User: The target is the Co2+/Mg2+ efflux protein ApaG from Marinagarivorans algicola.

Target sequence: MSDPTSAKDETTALSQAVTVSVQTRFLAEQSQPRANRFVYSYEITISNNSLVPVQLLHRHWLITEEADAPHPPSTQKVDGPGVIGQQPVIQPQQHYRYASGAVITTPIGTMTGHYDMQTLEGLSFKVSIPTFALIQAHKLH

Starting nanobody, numbered sequentially along the chain: DVQLQESGGGLVQAGGSLRLSCAASGSDIKFFTTGWWRQAPGKEREFVARISFGGRITLADSVKGRFTISIDSAENTLALQMNRLKPEDTAVYYCFADMQRDYWGQGTQVTVSS

A model of the two together, with the target as the first chain:
């Protein structure tokens, strides 16, 4: 028997059971600092620690560039279906890993966001992506 | 704003070769994760080949040893060299580019007859 509280608990549990980790790398060879072009790769691992298959339907990114005088801070939204052209179904206790990139016009930025996910039976939930920095290693202090 | 246009598709006999090209405009393609996906009738779009950030090349198992992916930075084009084609390779092939946003070409038909 299902009730509104039980359905809300189920989506909350799913959102917590699907976890995201990120590794980033500055791509010096693809960057042009003198032209305000800073390129990073990010590798995402999405782990389905639930008991049901889940499908990634949409990605939602917020990319923030810190100010670097005379350039003001800026924010950019990126929304789209899937990731790298796919809407993977991630089986219980499995993971999906992919890499993509970001270009920012100042030396330092951040990315954050979420995925819209759905069970195969049509239950929708969101999975948060932890905020991560787009920063060169030597600038970490 | 990036635009992608494929060319080079067509009809070929099994065992033959084709070279697909994808011309990019609006941005420098070498700064994207780029690749080729394909879709056969009644099937989901499937991954074929990719050049990721940093130049790493990944090929689907079904095409390893037969297909080669490359970028010509001077021409701003992505290429897929397809050798020893099989009837199972018949599909619409799509050029794909990703940097923050997804960009897809319109697709080019490849038909491999037995």
């Amino acid at each position: 028997m299902s009730d509104p509280t039980s359905a809300k608990d189920e989506t909350t549990a799913l959102s917590q059971a699907v976890t995201v980790s990120v590794q980033t790398r500055f791509l010096a060879e693809q960057s042009q600092p003198r032209a305000n072009r800073f390129v990073y790769s990010y590798e995402i691992t999405i782990s389905n620690n639930s008991l049901v298959p889940v499908q990634l339907l949409h990605r939602h990114w917020l990319i923030t560039e810190e100010a670097d005088a005379p350039h003001p801070p800026s924010t950019q939204k990126v929304d789209g279906p899937g990731v790298i052209g796919q809407q993977p179904v991630i089986q219980p206790q499995q993971h999906y890993r992919y890499a993509s990139g970001a270009v920012i016009t100042t030396p330092i930025g951040t990315m954050t966001g979420h995925y819209d996910m759905q069970t195969l039976e049509g239950l929708s939930f969101k999975v948060s992506i932890p905020t991560f920095a787009l920063i060169q290693a030597h600038k970490l202090h | 704003d990036v635009q992608l246009q494929e060319s080079g598709g067509g009809l070929v006999q099994a065992g033959g070769s084709l070279r697909l090209s994808c011309a990019a405009s609006g941005s420098d393609i070498k700064f994207f994760t780029t690749g080729w996906w394909r879709q056969a009738p009644g099937k989901e779009r499937e991954f074929v080949a990719r050049i990721s950030f940093g130049g790493r090349i990944t090929l689907a198992d079904s095409v390893k040893g037969r297909f080669t992916i490359s970028i010509d930075s001077a021409e701003n084009t992505l290429a897929l060299q397809m050798n020893r084609l099989k009837p199972e390779d018949t599909a619409v092939y799509y050029c794909f580019a990703d940097m923050q946003r997804d960009y897809w070409g319109q697709g080019t038909q490849v038909t491999v007859s037995s």

All structures and binding changes here come from a model's predictions, not from measurements. What does Q100L in the binder's CDR3 do?

Model: Computed binding stays about level. Leu100 keeps the backbone hydrogen bond to target Arg59 and the packing against Ile63, but trades glutamine's hydrogen bonds to Gly101 and Val103 for contact with Val78. Nonpolar packing may offset the lost bonds. The starting design remains the parent.

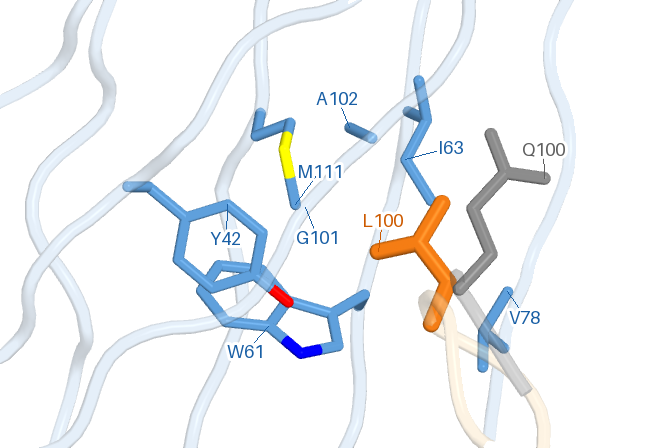
Q100L near target Ile63 and Val78, with the old side chain gray, the new one orange and target residues blue. Only one of the repeated predictions is pictured each time, with dashes for its possible hydrogen bonds; only those that persist from model to model count as bonds in the text.

User: What about D102Y, also in CDR3?

Model: Predicted affinity falls. Asp102 forms a salt bridge with target Arg59, which neutral tyrosine cannot replace. That may explain the drop, although the model cannot place this design reliably. Asp102 stays.

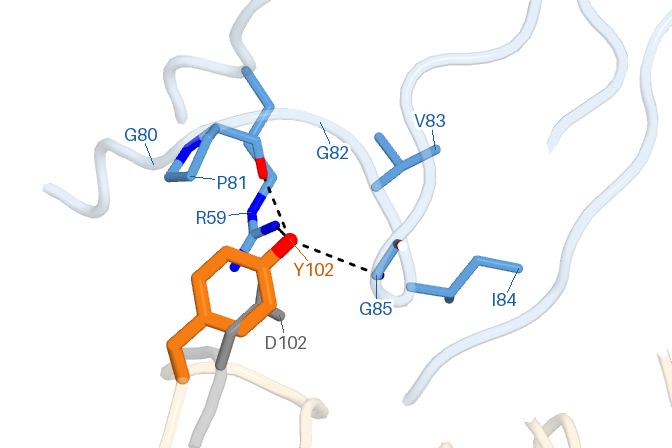
D102Y beside target Arg59, Pro81 and Ile84.

User: And G54A in CDR2 together with M99V in CDR3?

Model: The modelled interface deteriorates, so neither is kept. In the parent, Gly54 has no consistent contact, while Met99 lies against target Gly101, Ala102 and Val103. The new pose is uncertain, and neither substitution can be blamed individually.

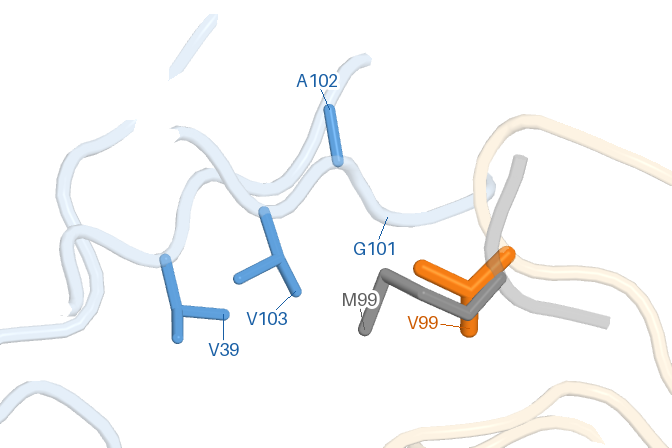
M99V beside target Gly101, Ala102 and Val103.

User: How does M99S fare alone?

Model: Predicted affinity holds steady. Methionine's packing gives way to a backbone hydrogen bond with target Ser100, and binder Phe31 picks up target Val39. These changes seem to balance, and the parent stands.

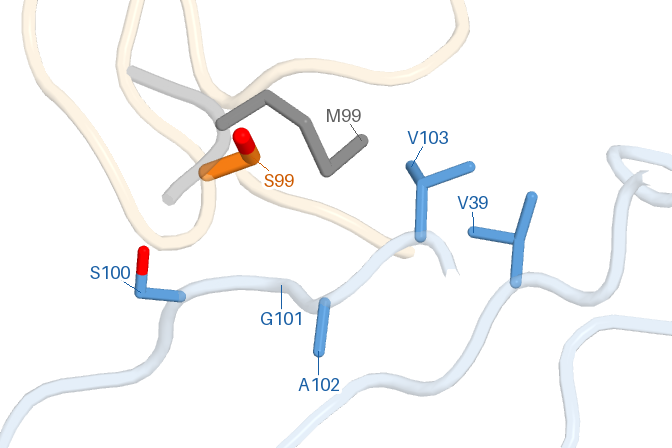
M99S near target Val39, Ser100 and Val103.

User: What happens with F53H in CDR2?

Model: Computed binding hardly moves. Phe53 rests on target Leu27, Ser41, Ser100 and Gly101, whereas the smaller, more polar histidine rests on Ala99. A new hydrogen bond from binder Arg101 to target Gln76 may compensate. Phe53 stays.

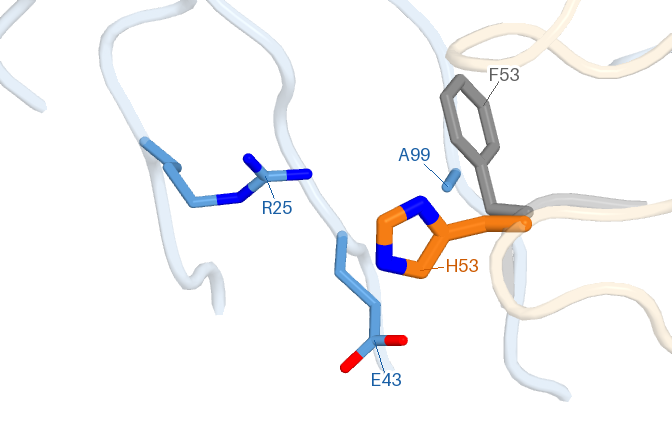
F53H near target Arg25, Glu43 and Ala99, with the old binder overlaid on the new pose.

User: And a larger ring, F53W?

Model: The modelled interface is no better or worse. Tryptophan still covers target Leu27, Ser100 and Gly101 but loses Ser41. Its extra bulk finds no new partner, and the parent is unchanged.

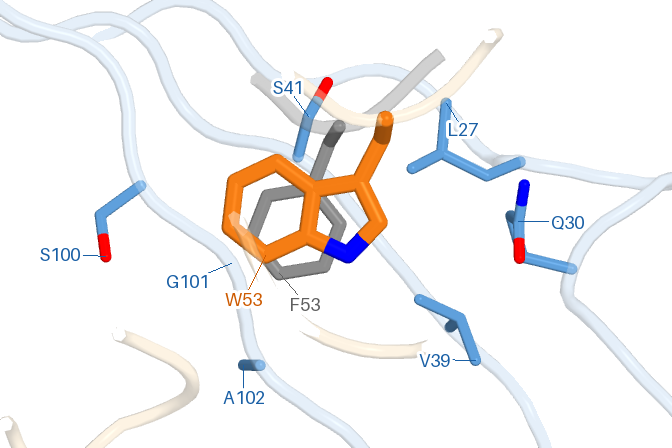
F53W among target Leu27, Ser41, Ser100 and Gly101.

User: What does R101K do in CDR3?

Model: It leaves predicted affinity much the same. Arg101 hydrogen-bonds to the backbone of target Lys77 and contacts Val78, while lysine only grazes Arg59. Binder Arg50 gains a hydrogen bond to target Gln86, perhaps making up the difference. Arg101 is retained.

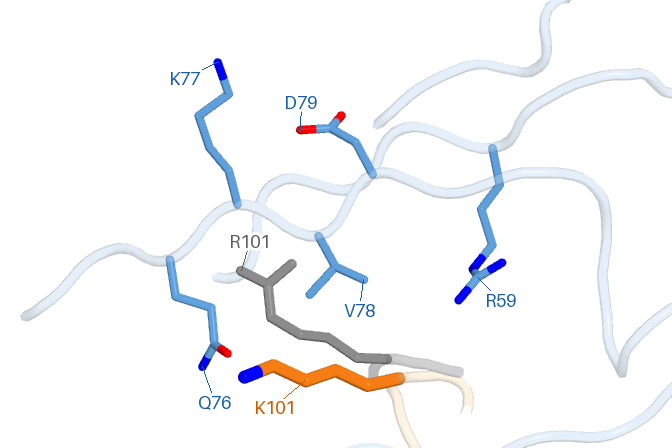
R101K near target Arg59, Lys77 and Val78.

User: How about F31T in CDR1?

Model: Computed binding goes up, and this design becomes the parent. Phe31 touches target Gln30 and Arg37, while Thr31 keeps only Gln30. The bond from binder Arg50 to target Gln86 appears again, but it brings no net gain with R101K, so the contacts do not fully explain this result.

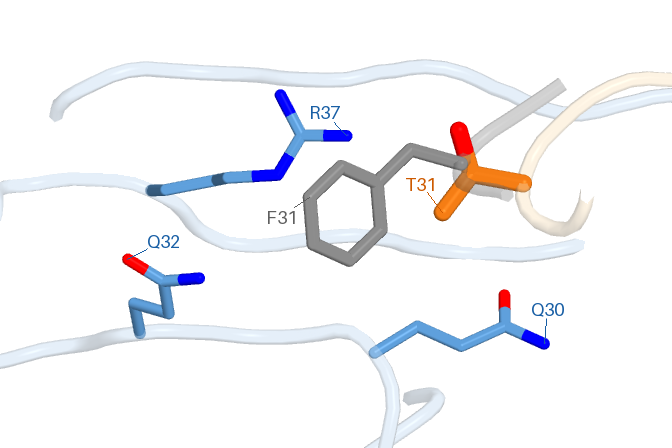
F31T beside target Gln30, Gln32 and Arg37.

User: On that parent, what does R50Y in CDR2 do?

Model: Predicted affinity falls. Tyrosine preserves the packing against target Ile84 but loses the hydrogen bond to Gln86, which arginine's long, flexible side chain is probably better placed to donate. Arg50 stays.

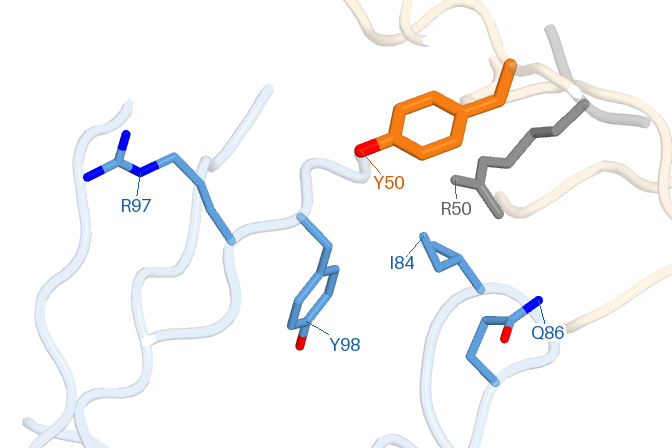
R50Y beside target Ile84 and Gln86.

User: And F53R?

Model: Computed binding goes down, so it is dropped. Phenylalanine covers target Leu27, Ser41 and Ala99 through Gly101, whereas arginine merely brushes Leu27, Ser41 and Ser100. Binder Gln100 also loses its backbone bond to target Arg59. A charge seems ill suited to this uncharged patch.

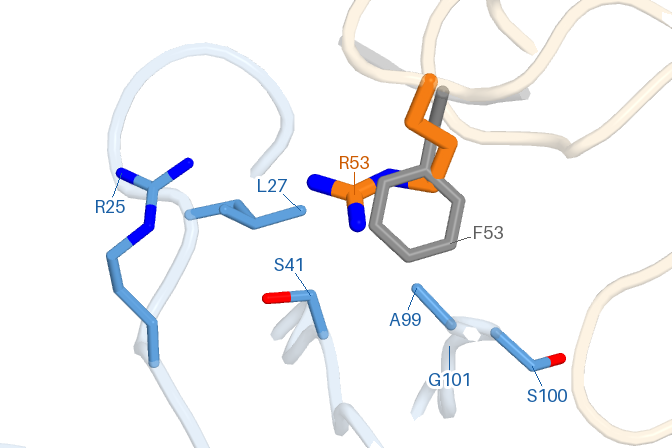
F53R near target Leu27, Ser41 and Ser100.

User: What about F53Y?

Model: There is no real change in predicted affinity. Tyrosine holds on to target Leu27 and Ser41 but leaves Ala99 through Gly101. The site appears to tolerate various rings without preferring any, and the parent stands.

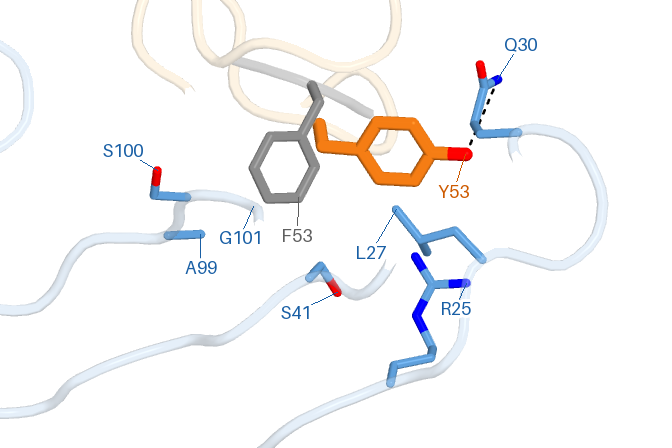
F53Y near target Leu27, Ser41 and Ala99.

User: Back in CDR3, how does M99Q fare?

Model: The modelled interface improves. Gln99 keeps methionine's packing against target Gly101 and Val103, gives up Ala102, and adds backbone hydrogen bonds with Tyr42 and Ser100. Binder Thr31 also reaches target Val39, and binder Asp98 gains a backbone bond with target Ser100. A polar side chain of similar length may seat the loop better against these strands. M99Q joins F31T in the parent.

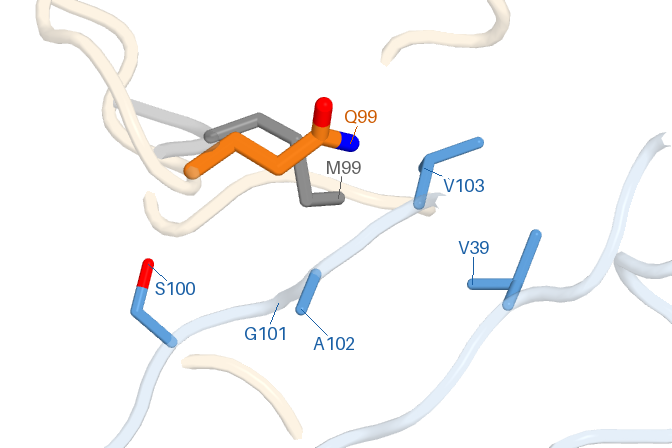
M99Q beside target Ser100, Gly101 and Val103.

User: What does F53I do?

Model: Predicted affinity rises sharply, and the substitution is carried forward. Isoleucine touches the same target residues as phenylalanine: Leu27, Ser41, Ala99, Ser100 and Gly101. The contacts alone therefore do not explain the gain, though a compact, beta-branched side chain may fit this surface more snugly than a ring.

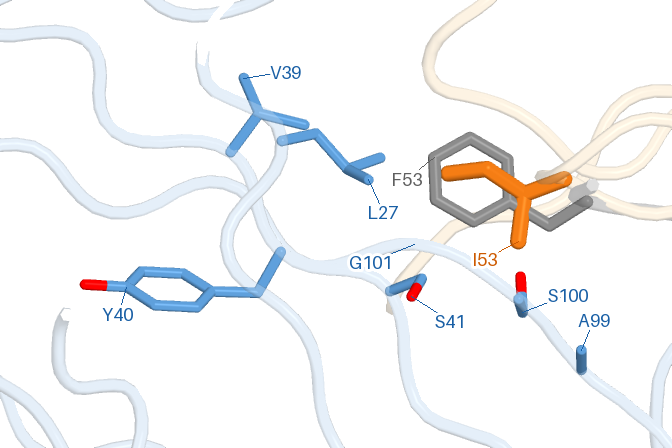
F53I among target Leu27, Ser41 and Ala99 through Gly101.

User: And its isomer, with I53L?

Model: The modelled interface deteriorates. Leucine retains only target Leu27 and Ser100, and binder Thr33 loses its packing against that serine. A new salt bridge from binder Asp28 to target Arg37 does not make up for this. Since the isomers are equal in size, the branch point probably matters. Ile53 stays.

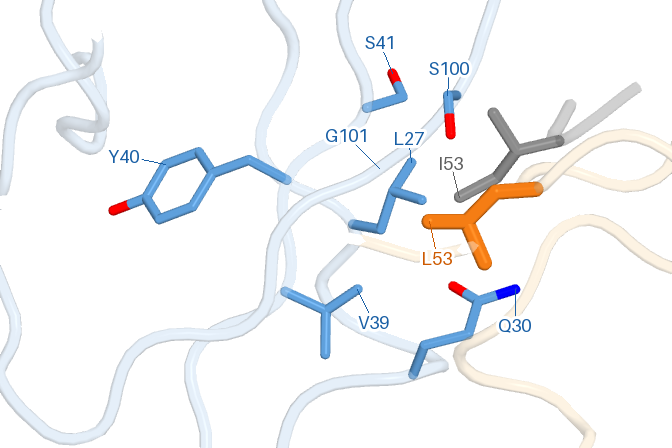
I53L near target Leu27, Ser41 and Ser100.

User: What if I53L comes with S27T in CDR1?

Model: Computed binding goes down steeply, and both are discarded. Thr27 loses serine's faint contact with target Arg37, and Leu53 lets go of target Ala99 and Ser100. The binder's Asp28 salt bridge appears again, but its Thr33 comes off target Ile84 and Ser100, and its Arg50 loses target Gln86. The drop exceeds that of I53L alone, suggesting that S27T adds harm in this pairing.

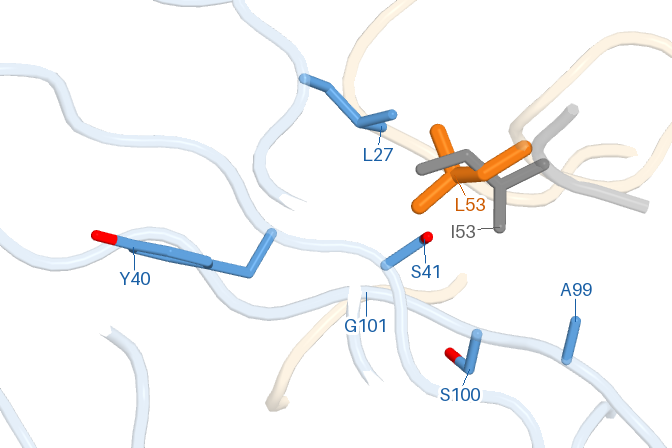
I53L near target Leu27, Ser41 and Gly101.

User: How do T31G and T33S do together in CDR1?

Model: Predicted affinity falls. Thr31 sits against target Gln30 and Val39, which glycine only skims. Ser33 keeps the hydrogen bond to target Ala99's backbone and the contact with Ser100, but loses Ile84. Binder Gln99 loses its backbone bonds, although it and binder Lys30 gain some packing. Trimming both side chains may loosen the fit, but their effects cannot be separated. Both threonines stay.

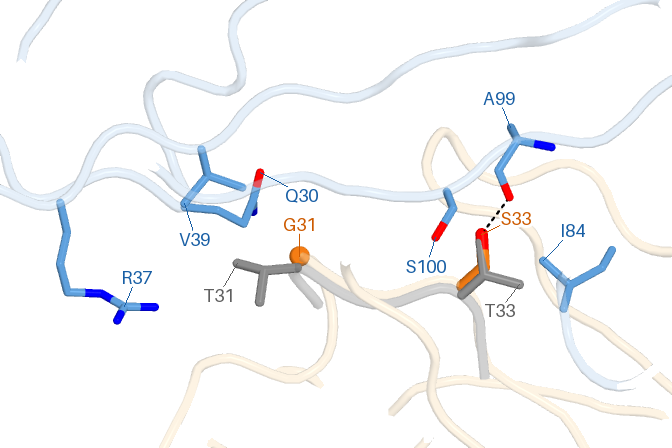
T31G and T33S near target Gln30, Val39, Ile84 and Ala99.

User: What about F96W in CDR3?

Model: The modelled interface deteriorates badly. Either ring lies against target Ile84 and Gly85, but with tryptophan, binder Thr33 and Arg50 both lose Ile84, and Thr33 also loses target Ser100. The larger ring may displace its neighbours, at a cost that the returning Asp28 salt bridge does not cover. The parent keeps Phe96.

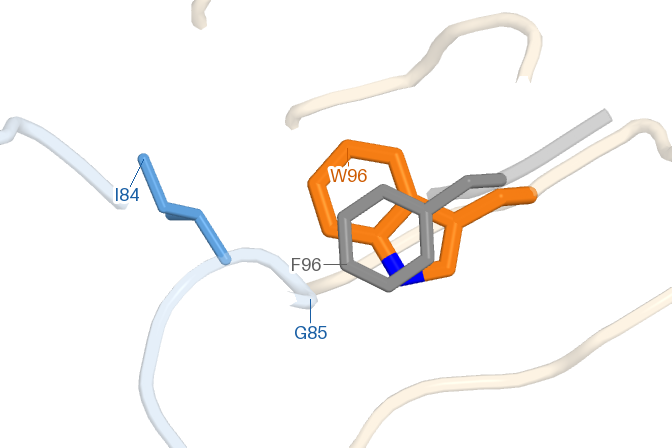
F96W against target Ile84 and Gly85.

User: And G54L in CDR2 with Q100L in CDR3?

Model: Computed binding goes up, and both are kept. Where glycine has no stable contact, Leu54 reaches target Ser41 and Ala99. Leu100 preserves this parent's packing against target Ile63 and Ala102, adding Met111 and a backbone hydrogen bond to Arg59. More nonpolar contact plausibly helps. Q100L alone is neutral in the starting design, but that is a different parent, so neither substitution can take sole credit.

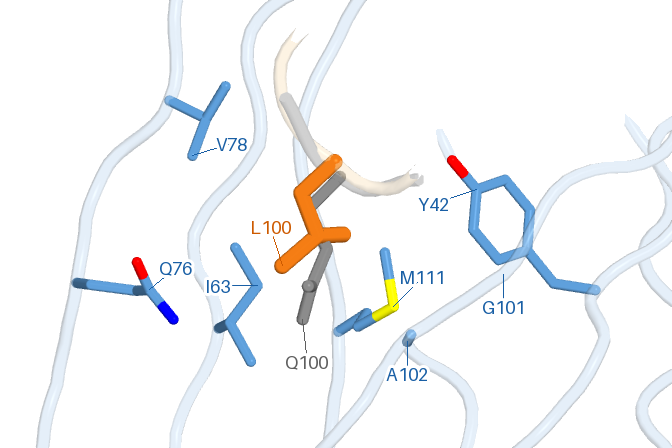
Q100L among target Ile63, Ala102 and Met111.

User: Which design is best overall, and what does this target want from a binder?

Model: The best carries F31T, I53 from F53I, G54L, M99Q and Q100L, and its predicted affinity is far above that of the start, with a confidently modelled interface.

Its sequence: DVQLQESGGGLVQAGGSLRLSCAASGSDIKTFTTGWWRQAPGKEREFVARISILGRITLADSVKGRFTISIDSAENTLALQMNRLKPEDTAVYYCFADQLRDYWGQGTQVTVSS

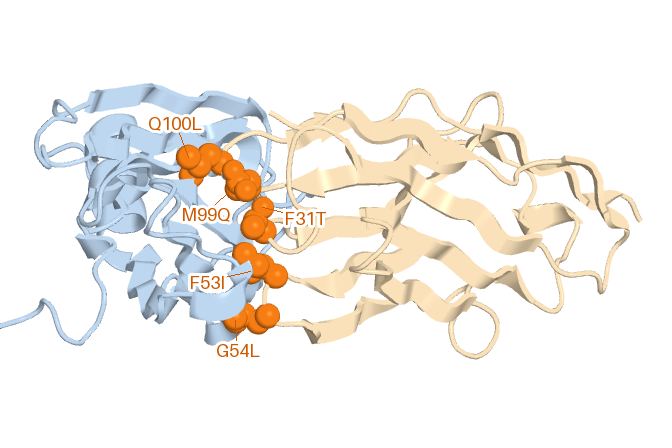
The whole final complex, with the target pale blue, the binder pale orange and side chains that differ from the start as orange spheres.

The predictions favor close-fitting side chains over the target strands bearing Ser41 and Ala99 through Val103. Binder position 53 does best with isoleucine, ahead of leucine, the aromatic rings and arginine. Position 99 prefers glutamine, which combines packing with backbone hydrogen bonds. Leucines at binder positions 54 and 100 are favored as a pair, the latter lying against target Ile63 and Met111.

Around the target's Ile84 to Gln86 loop, the modelled interface rests on binder Thr33, framework Trp37, Phe96 and the hydrogen-bonding Arg50. Elsewhere, the binder's small Thr31 suits target Gln30 and Val39, its acidic Asp98 pairs with target Arg59, and its Arg101 bonds to the backbone of target Lys77, though lysine is tolerated at 101.

The predictions argue against tryptophan at binder position 96, tyrosine at 50 or 102, G54A with M99V, S27T with I53L, and shrinking 31 and 33 together. They favor preserving the packing around target Ile84 and Ser100, since every design that trades some of it for a salt bridge to target Arg37 fares worse.